Nanobody substitutions against a HIT domain protein

The target is a HIT domain-containing protein, from the family named for its histidine triad motif. The site considered here is made mostly of loops and strands, with a little helix.

Target sequence: MQAYEVFRDNVSMAFLDSKPLFYGHTLLIPLAHYETLCDLPNELVQPIFANAKKLALAVKVAMSSDGILVLINNKVSQSVPHLHIHIIPRRFKDGLRGFLWPRKEYKTRDEVLSVQKAIREAFEKLGLW

Starting nanobody: QVQLQESGGGLVQAGGSLRLSCAASGTISSSYIMGWYRQAPGKQREWVAGITDGGITTYADFVKGRFTISRDNAKNTVFLQMNSLKPEDTAVYYCNRIDYGGFFEAVPWGKGTQVTVSS

Folding the sequences together gives this model.
């Protein structure tokens, strides 16, 4: 059985998820094999995310949805070890409750500043500025 | 259902070479992604190289030109030629196959093949 492909260009292709959260749930994948977003070369980031935007617009129109969820799981909760961007049509009150995650609070301002500092320092350490 | 069998591992001295094979059997889709992964003791499995049905190859940065992924579609087999092996390459090597010609699902992981590089 072939995939139900809806889009392809020279860097990526998209097809229907066979076990959708909602009808129209679409997967966008790079044609080259990369496991996670962190593995994706910089030159592919822009064209693949431009394609994600095109798909979000097309899926929203085709399914007459109120909105779109764009989601990438990287390692954790990623059962297929190839980068795939979920494009999921959403409606107000559609019942997606299993997506909710527990919220936490920082107990002190110092805890917030420590986390902020750690992330900013990681940018410098990895040369991402 | 697709089954994978890795082979070609063994003990080799640093600087040596090995060629790993990953044979796929069962119901084989022409729309696929295959990759090599490795897992050293106490570490998470990490991606090494990939090849797609279109023949596009990709490599993790640590490979640095030492490994080459290739394929024989007639035999549904993917290869990893490993040259200039280092002790840190010691791991169990696994292949994985993702068929996207139906469900987008990964084939279950096999037993892998042990690669041991002595100094």
């Amino acid at each position: 059985m072939q995939a139900y492909e809806v889009f392809r260009d020279n860097v990526s292709m998209a097809f229907l998820d066979s076990k959708p959260l909602f009808y129209g749930h679409t997967l966008l994948i790079p044609l080259a094999h990369y496991e996670t977003l962190c593995d994706l070369p910089n030159e592919l980031v822009q064209p693949i995310f431009a394609n994600a935007k095109k798909l979000a617009l097309a899926v929203k129109v085709a399914m007459s949805s109120d909105g779109i969820l764009v989601l990438i799981n990287n390692k954790v909760s990623q059962s297929v070890p190839h980068l795939h961007i979920h494009i999921i049509p959403r409606r107000f009150k559609d019942g997606l409750r299993g997506f909710l995650w527990p919220r936490k609070e920082y107990k002190t301002r110092d805890e917030v500043l420590s986390v902020q500092k750690a992330i900013r320092e990681a940018f410098e350490k990895l040369g991402l500025w | 259902q697709v089954q994978l069998q890795e082979s070609g591992g063994g003990l080799v001295q640093a600087g040596g070479s090995l060629r790993l094979s990953c044979a796929a059997s069962g119901t084989i889709s022409s729309s696929y992604i295959m990759g090599w992964y490795r897992q050293a003791p106490g570490k998470q499995r990490e991606w090494v190289a990939g090849i797609t049905d279109g023949g596009i190859t990709t490599y993790a940065d640590f490979v640095k030109g030492r490994f080459t992924i290739s394929r024989d579609n007639a035999k549904n087999t993917v290869f990893l030629q490993m040259n200039s092996l280092k002790p840190e390459d010691t791991a169990v090597y696994y292949c994985n196959r993702i068929d996207y010609g139906g469900f987008f699902e990964a084939v279950p992981w096999g037993k892998g093949t042990q690669v041991t590089v002595s100094s």

All structures and binding effects described here are predicted, not measured. Numbering runs sequentially along each chain, not by an antibody scheme. Every substitution is in the nanobody and is compared with the template, the best design so far. The first template is the starting nanobody, which has no reliable modelled binding position.

Would p.Asn96Phe make the binder better? Probably, yes, and by a large margin. The nanobody now settles into a defined pose, with Phe96 in its CDR3 loop against target His33. An aromatic ring suits a histidine neighbour and may help seat the loop. This variant becomes the template.

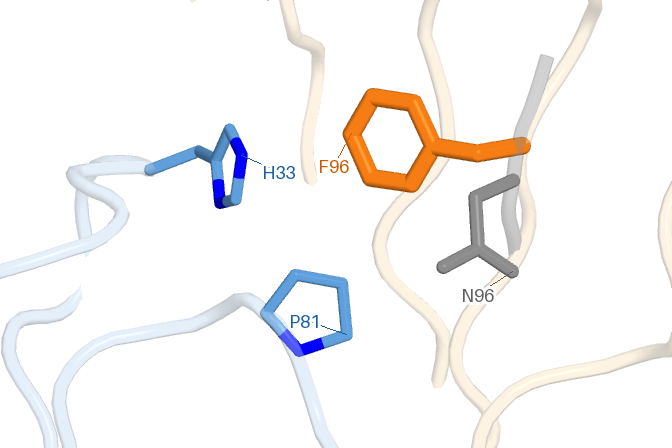
p.Asn96Phe near target His33 and Pro81, with the old side chain gray, the new one orange and target residues blue. Throughout, dashed lines are the polar contacts of just the one model drawn; the discussion ignores those that don't recur across predictions.

Does binding get worse or better with p.Phe96Tyr + p.Gly102Ala + p.Phe104Ser? Worse, the prediction says. Tyr96 still meets target His33, and Ala102 only brushes target Met1. Phe104 lies against target Phe15, Leu27, Val80 and His84, whereas the small, polar serine just grazes Val80, and the pose shifts. Uncovering this largely hydrophobic patch is a plausible cost, though the substitutions are not separated.

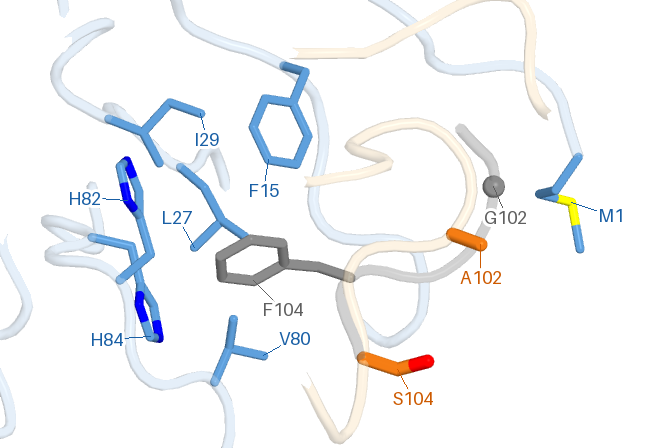
p.Phe104Ser and p.Gly102Ala with target Met1, Phe15, Leu27, Val80 and His84.

Is the p.Ile98Val variant worse at binding than the template? Yes, it is predicted to be. Ile98 in CDR3 reaches target Val80, Pro81 and His82, while valine, a carbon shorter, keeps only Val80. In this template the lost reach seems to matter, despite new contacts elsewhere with target Ile29.

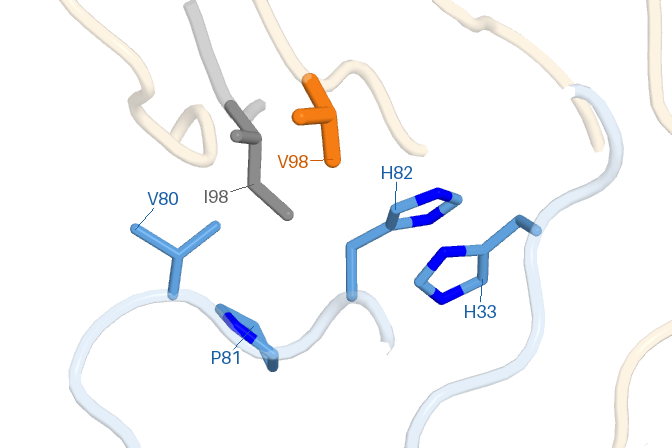
p.Ile98Val beside target His33, Val80, Pro81 and His82.

Would p.Phe103His make the binder better? Probably not; it looks about unchanged. Phe103 in CDR3 rests against target Ser18 and Lys19. Histidine keeps the Lys19 contact and hydrogen bonds to Ser18, so this polar spot appears to accept either ring. The template keeps phenylalanine.

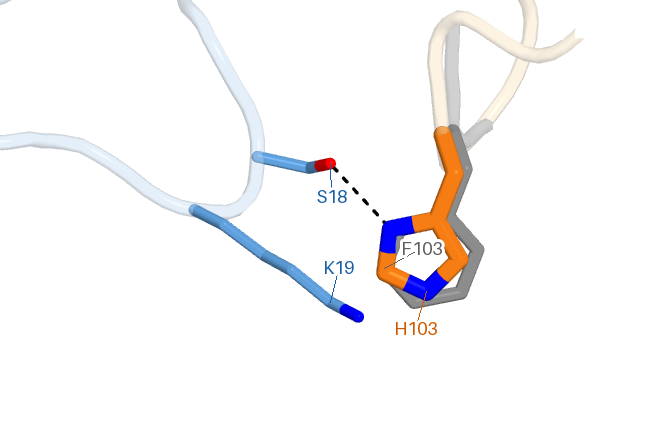
p.Phe103His beside target Ser18 and Lys19.

Which way does binding move with p.Met34Glu + p.Phe104Leu? Most likely it weakens. Position 34 in CDR1 has no steady target contact as either residue, though a charge there could disturb the nanobody's core. Leu104 stays on the hydrophobic patch, trading target Leu27 for Ile29, while binder Thr52 and Ile56 lose target Ala32. Either substitution could be responsible.

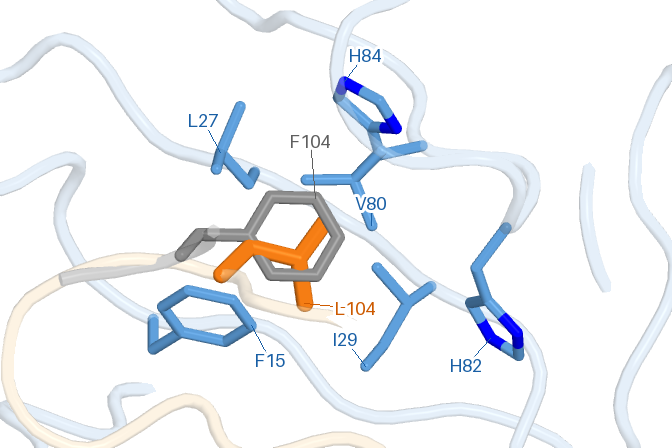
p.Phe104Leu among target Phe15, Leu27, Ile29, Val80 and His84.

Does the p.Gly54Arg variant bind less well than the template? No, they are predicted to be comparable. Gly54 in CDR2 makes no lasting contact, and arginine brings a positive charge near target Arg8. Any repulsion may be offset as binder Gly101 gains a backbone hydrogen bond to target Ala3 and binder Phe104 reaches target Ile29. The template stays.

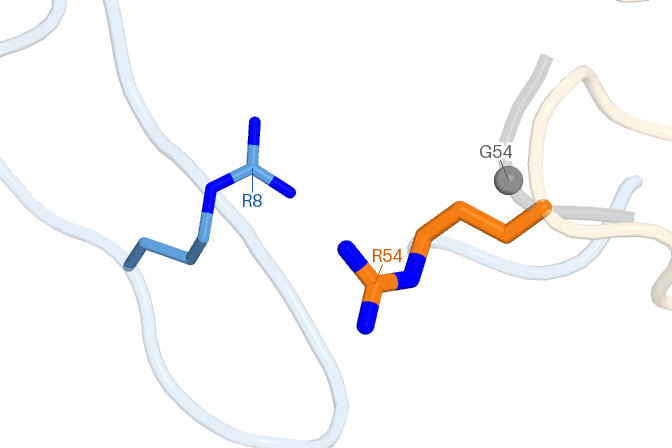
p.Gly54Arg near target Arg8.

Would p.Phe96Tyr + p.Tyr100Asp + p.Phe104Tyr improve the binder? Probably not; it looks far worse, with no reliable pose. In the template, Phe96 meets target His33, Tyr100 lies against target Met13, and Phe104 covers the hydrophobic patch. A carboxylate and an extra hydroxyl may be costly to bury on such surfaces, but no single substitution can be blamed.

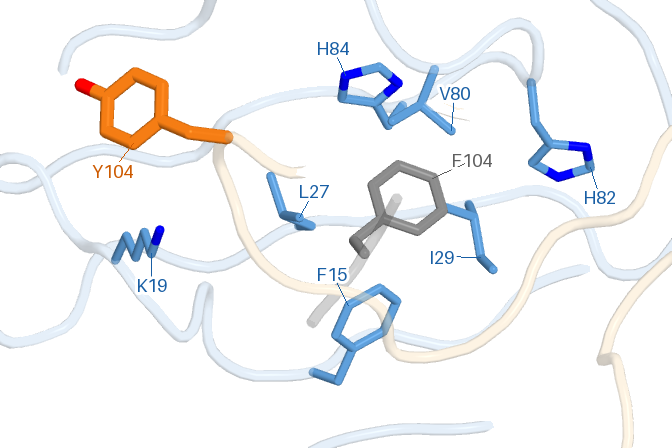
p.Phe104Tyr, laid onto the template's pose, with target Phe15, Leu27, Val80 and His84.

Is binding worse or better with p.Ile33Pro + p.Gly101Asn? Far worse, most likely, and the model cannot place the nanobody with confidence. In the template, Ile33 in CDR1 touches target His33 and His82, and Gly101 in CDR3 forms a backbone hydrogen bond with target Gln2. Proline restricts the backbone and asparagine is less flexible than glycine, so either could distort its loop.

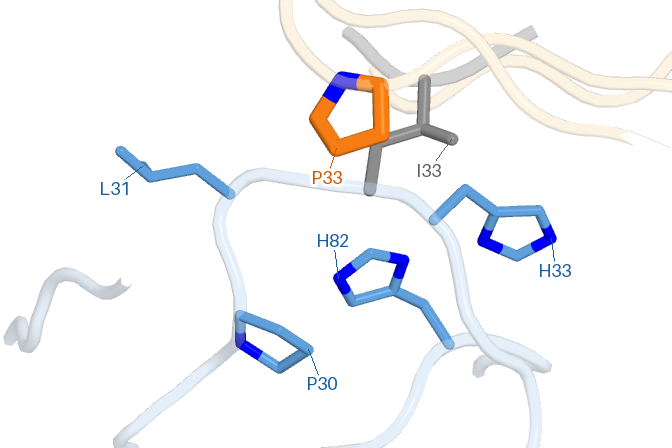
p.Ile33Pro with target Pro30, Leu31, His33 and His82.

Is the p.Ser29Asn + p.Phe96Tyr + p.Gly101Tyr variant a poorer binder than the template? Yes, far poorer by prediction, and again without a dependable pose. Binder Ser29 in CDR1 only skims target Met1, and Tyr96 can meet target His33, as seen earlier. A bulky ring at 101 may obstruct the backbone pairing with target Gln2, though this trial does not isolate it.

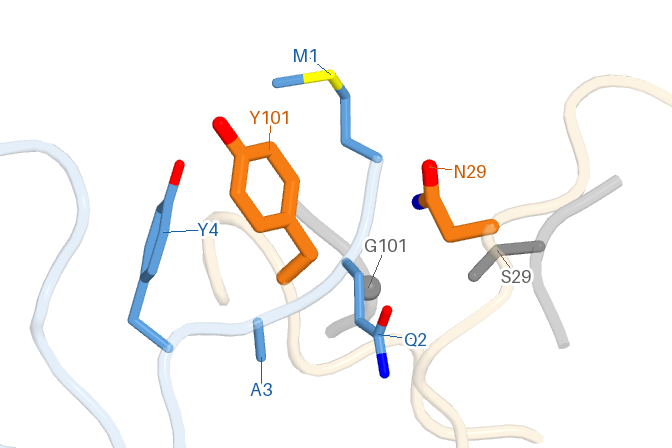
p.Gly101Tyr and p.Ser29Asn beside target Met1, Gln2, Ala3 and Tyr4.

Would p.Ile56Thr + p.Gly102Asn + p.Phe104Pro make a better binder? Probably not; it looks far worse, and no clear pose emerges. Ile56 in CDR2 normally touches target Leu31 and Ala32, while Gly102 has little contact. Threonine offers less hydrophobic surface, and proline both removes the ring at 104 and constrains CDR3. These effects may add up.

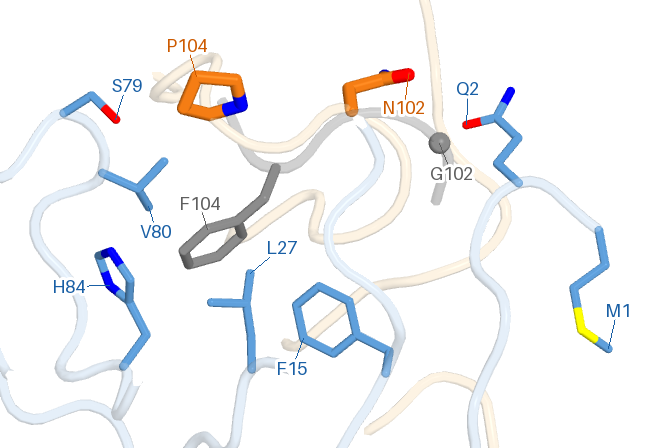
p.Phe104Pro and p.Gly102Asn with target Met1, Phe15, Leu27, Val80 and His84.

Does binding get worse or better with p.Phe104Leu alone? Worse, most likely. Here leucine keeps target Val80 and His84 but lets go of Phe15 and Leu27. With no other substitution involved, this suggests that being hydrophobic is not enough: the patch seems to favor the broad, flat phenylalanine ring.

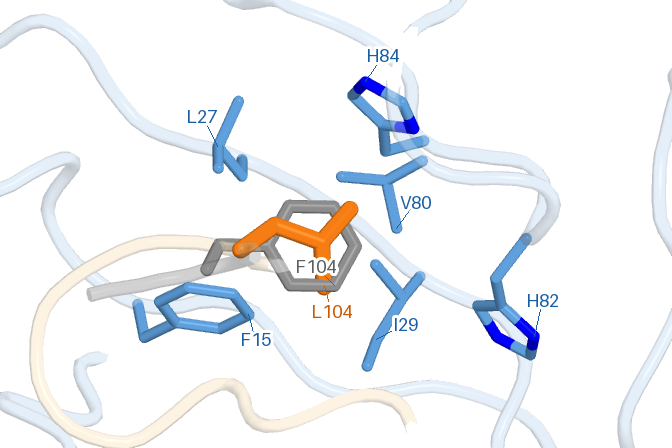
p.Phe104Leu with target Phe15, Leu27, Val80 and His84.

Is the p.Thr52Asn + p.Gly54Arg variant worse at binding than the template? No, it is predicted to be better. In CDR2, Thr52's contact with target Ala32 gives way to a hydrogen bond from Asn52 to the backbone of target Leu31. Arg54 again sits near target Arg8, and binder Ile56 loses target Leu31 and Ala32. Since Arg54 alone makes little difference, the gain plausibly comes from the asparagine or from the pairing. Both substitutions enter the template.

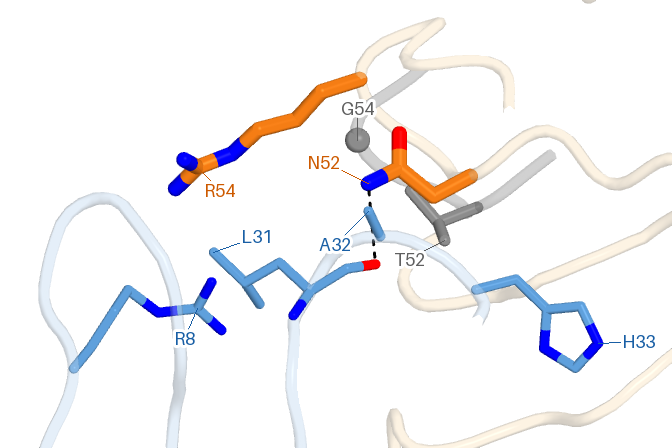
p.Thr52Asn and p.Gly54Arg with target Arg8, Leu31, Ala32 and His33.

Would p.Tyr100Glu + p.Phe103Tyr strengthen binding? Probably not; it looks far weaker. Tyr100 now lies against target Met13 and Ile29, whereas glutamate gives up both and puts a negative charge near target Glu5. Tyr103 only grazes target Ser18, where phenylalanine contacts Ser18 and Met1. Lost packing and charge repulsion may both contribute.

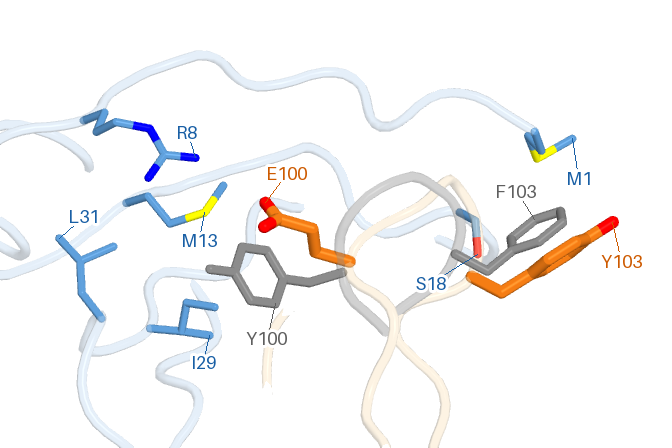
p.Tyr100Glu and p.Phe103Tyr with target Met1, Met13, Ser18 and Ile29.

Does binding fall or rise with p.Phe96Asn + p.Ile98Val + p.Gly102Leu? It most likely rises. Position 96 returns to asparagine and touches target Pro81 instead of His33, and Val98 again keeps only target Val80. Unlike the lightly touching glycine, Leu102 nestles against target Met1 and forms a backbone hydrogen bond with it. Framework Tyr37 trades its hydrogen bond to target Glu35 for bonds to His33 and the Pro81 backbone. The credit cannot be divided, but the earlier preferences for Phe96 and Ile98 evidently depend on context. All three substitutions enter the template.

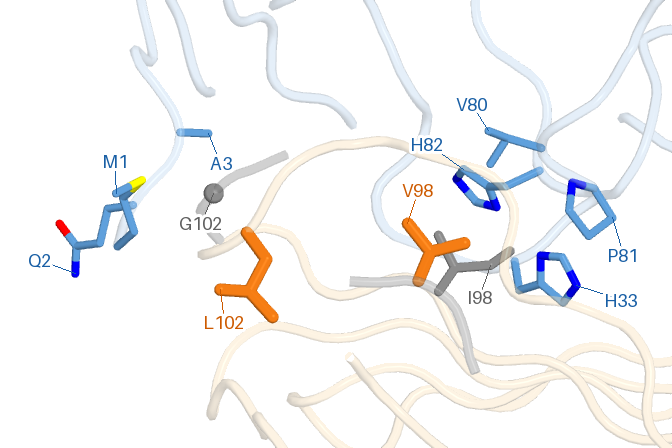
p.Ile98Val and p.Gly102Leu with target Met1, Gln2, Val80, Pro81 and His82.

Is the p.Ile33Gln + p.Val98Phe + p.Phe104Glu variant worse at binding than the template? Yes, the prediction is far worse. Binder Gln33 keeps isoleucine's contacts and adds hydrogen bonds to target His82 and the backbone of Pro30 and Leu31. Phe98 reaches beyond target Val80 to His33, Pro81 and His82. Glu104, however, leaves the hydrophobic patch to hydrogen bond with target Ser18, and binder Leu102 loses its backbone bond. Binder Phe103 moves onto part of the patch, but the added contacts apparently do not make up for the losses.

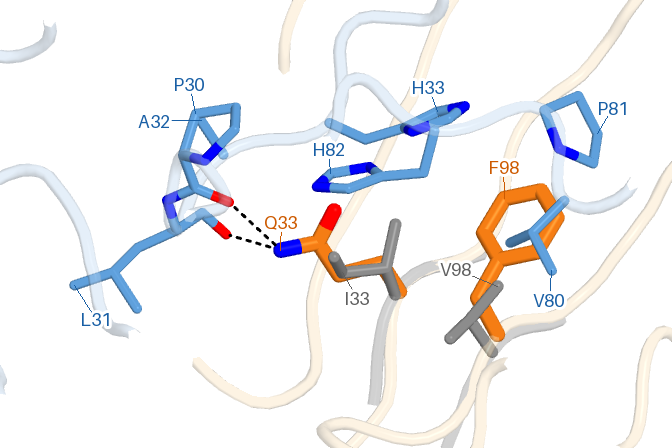
p.Ile33Gln and p.Val98Phe with target Pro30, Leu31, His33, Val80, Pro81 and His82.

Would p.Tyr100Asn make the binder better? Probably not; it looks far worse, and the pose becomes uncertain. Tyr100 covers target Met13 and Ile29, which a short, polar amide is poorly suited to do. This lone substitution points to a need for a large ring here, consistent with the aspartate and glutamate variants.

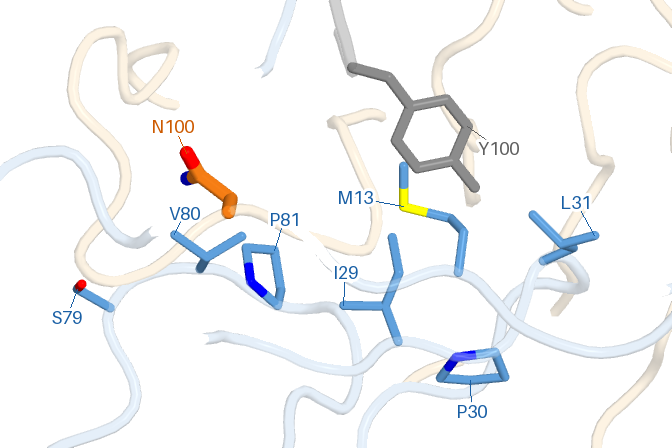
p.Tyr100Asn, laid onto the template's pose, with target Met13, Ile29 and their neighbours.

The best design overall is therefore p.Thr52Asn + p.Gly54Arg + p.Ile98Val + p.Gly102Leu, with position 96 back at its original asparagine. It has a confidently modelled interface and is predicted to bind far better than the starting nanobody.

Final nanobody: QVQLQESGGGLVQAGGSLRLSCAASGTISSSYIMGWYRQAPGKQREWVAGINDRGITTYADFVKGRFTISRDNAKNTVFLQMNSLKPEDTAVYYCNRVDYGLFFEAVPWGKGTQVTVSS

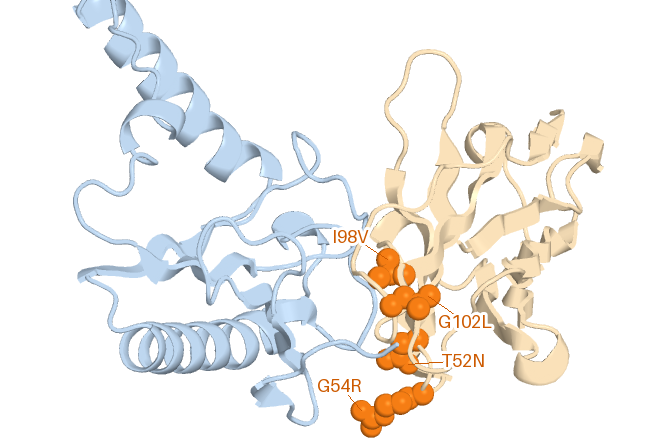
The whole final complex, with the target pale blue, the binder pale orange and side chains that differ from the start as orange spheres.

The predictions favor, above all, aromatic rings in CDR3 on the target's hydrophobic surface: Phe104 against target Phe15, Leu27, Ile29, Val80 and His84, and Tyr100 against target Met13 and Ile29. They also favor backbone pairing with the start of the target chain, through binder Gly101 and Leu102. Around target Leu31 to Glu35, the modelled interface combines packing by binder Ile33 with hydrogen bonds from binder Tyr37, Trp47, Asn52 and Thr58, of which only positions 33 and 52 are varied here.

Binder position 103 appears to accept phenylalanine or histidine, 54 tolerates arginine, and 96 and 98 are best judged together with their neighbours. The predictions argue against small or charged residues at 100 and against replacing Phe104, even with leucine. More tentatively, since these changes occur only in combinations, they discourage proline at 33 and any side chain at 101.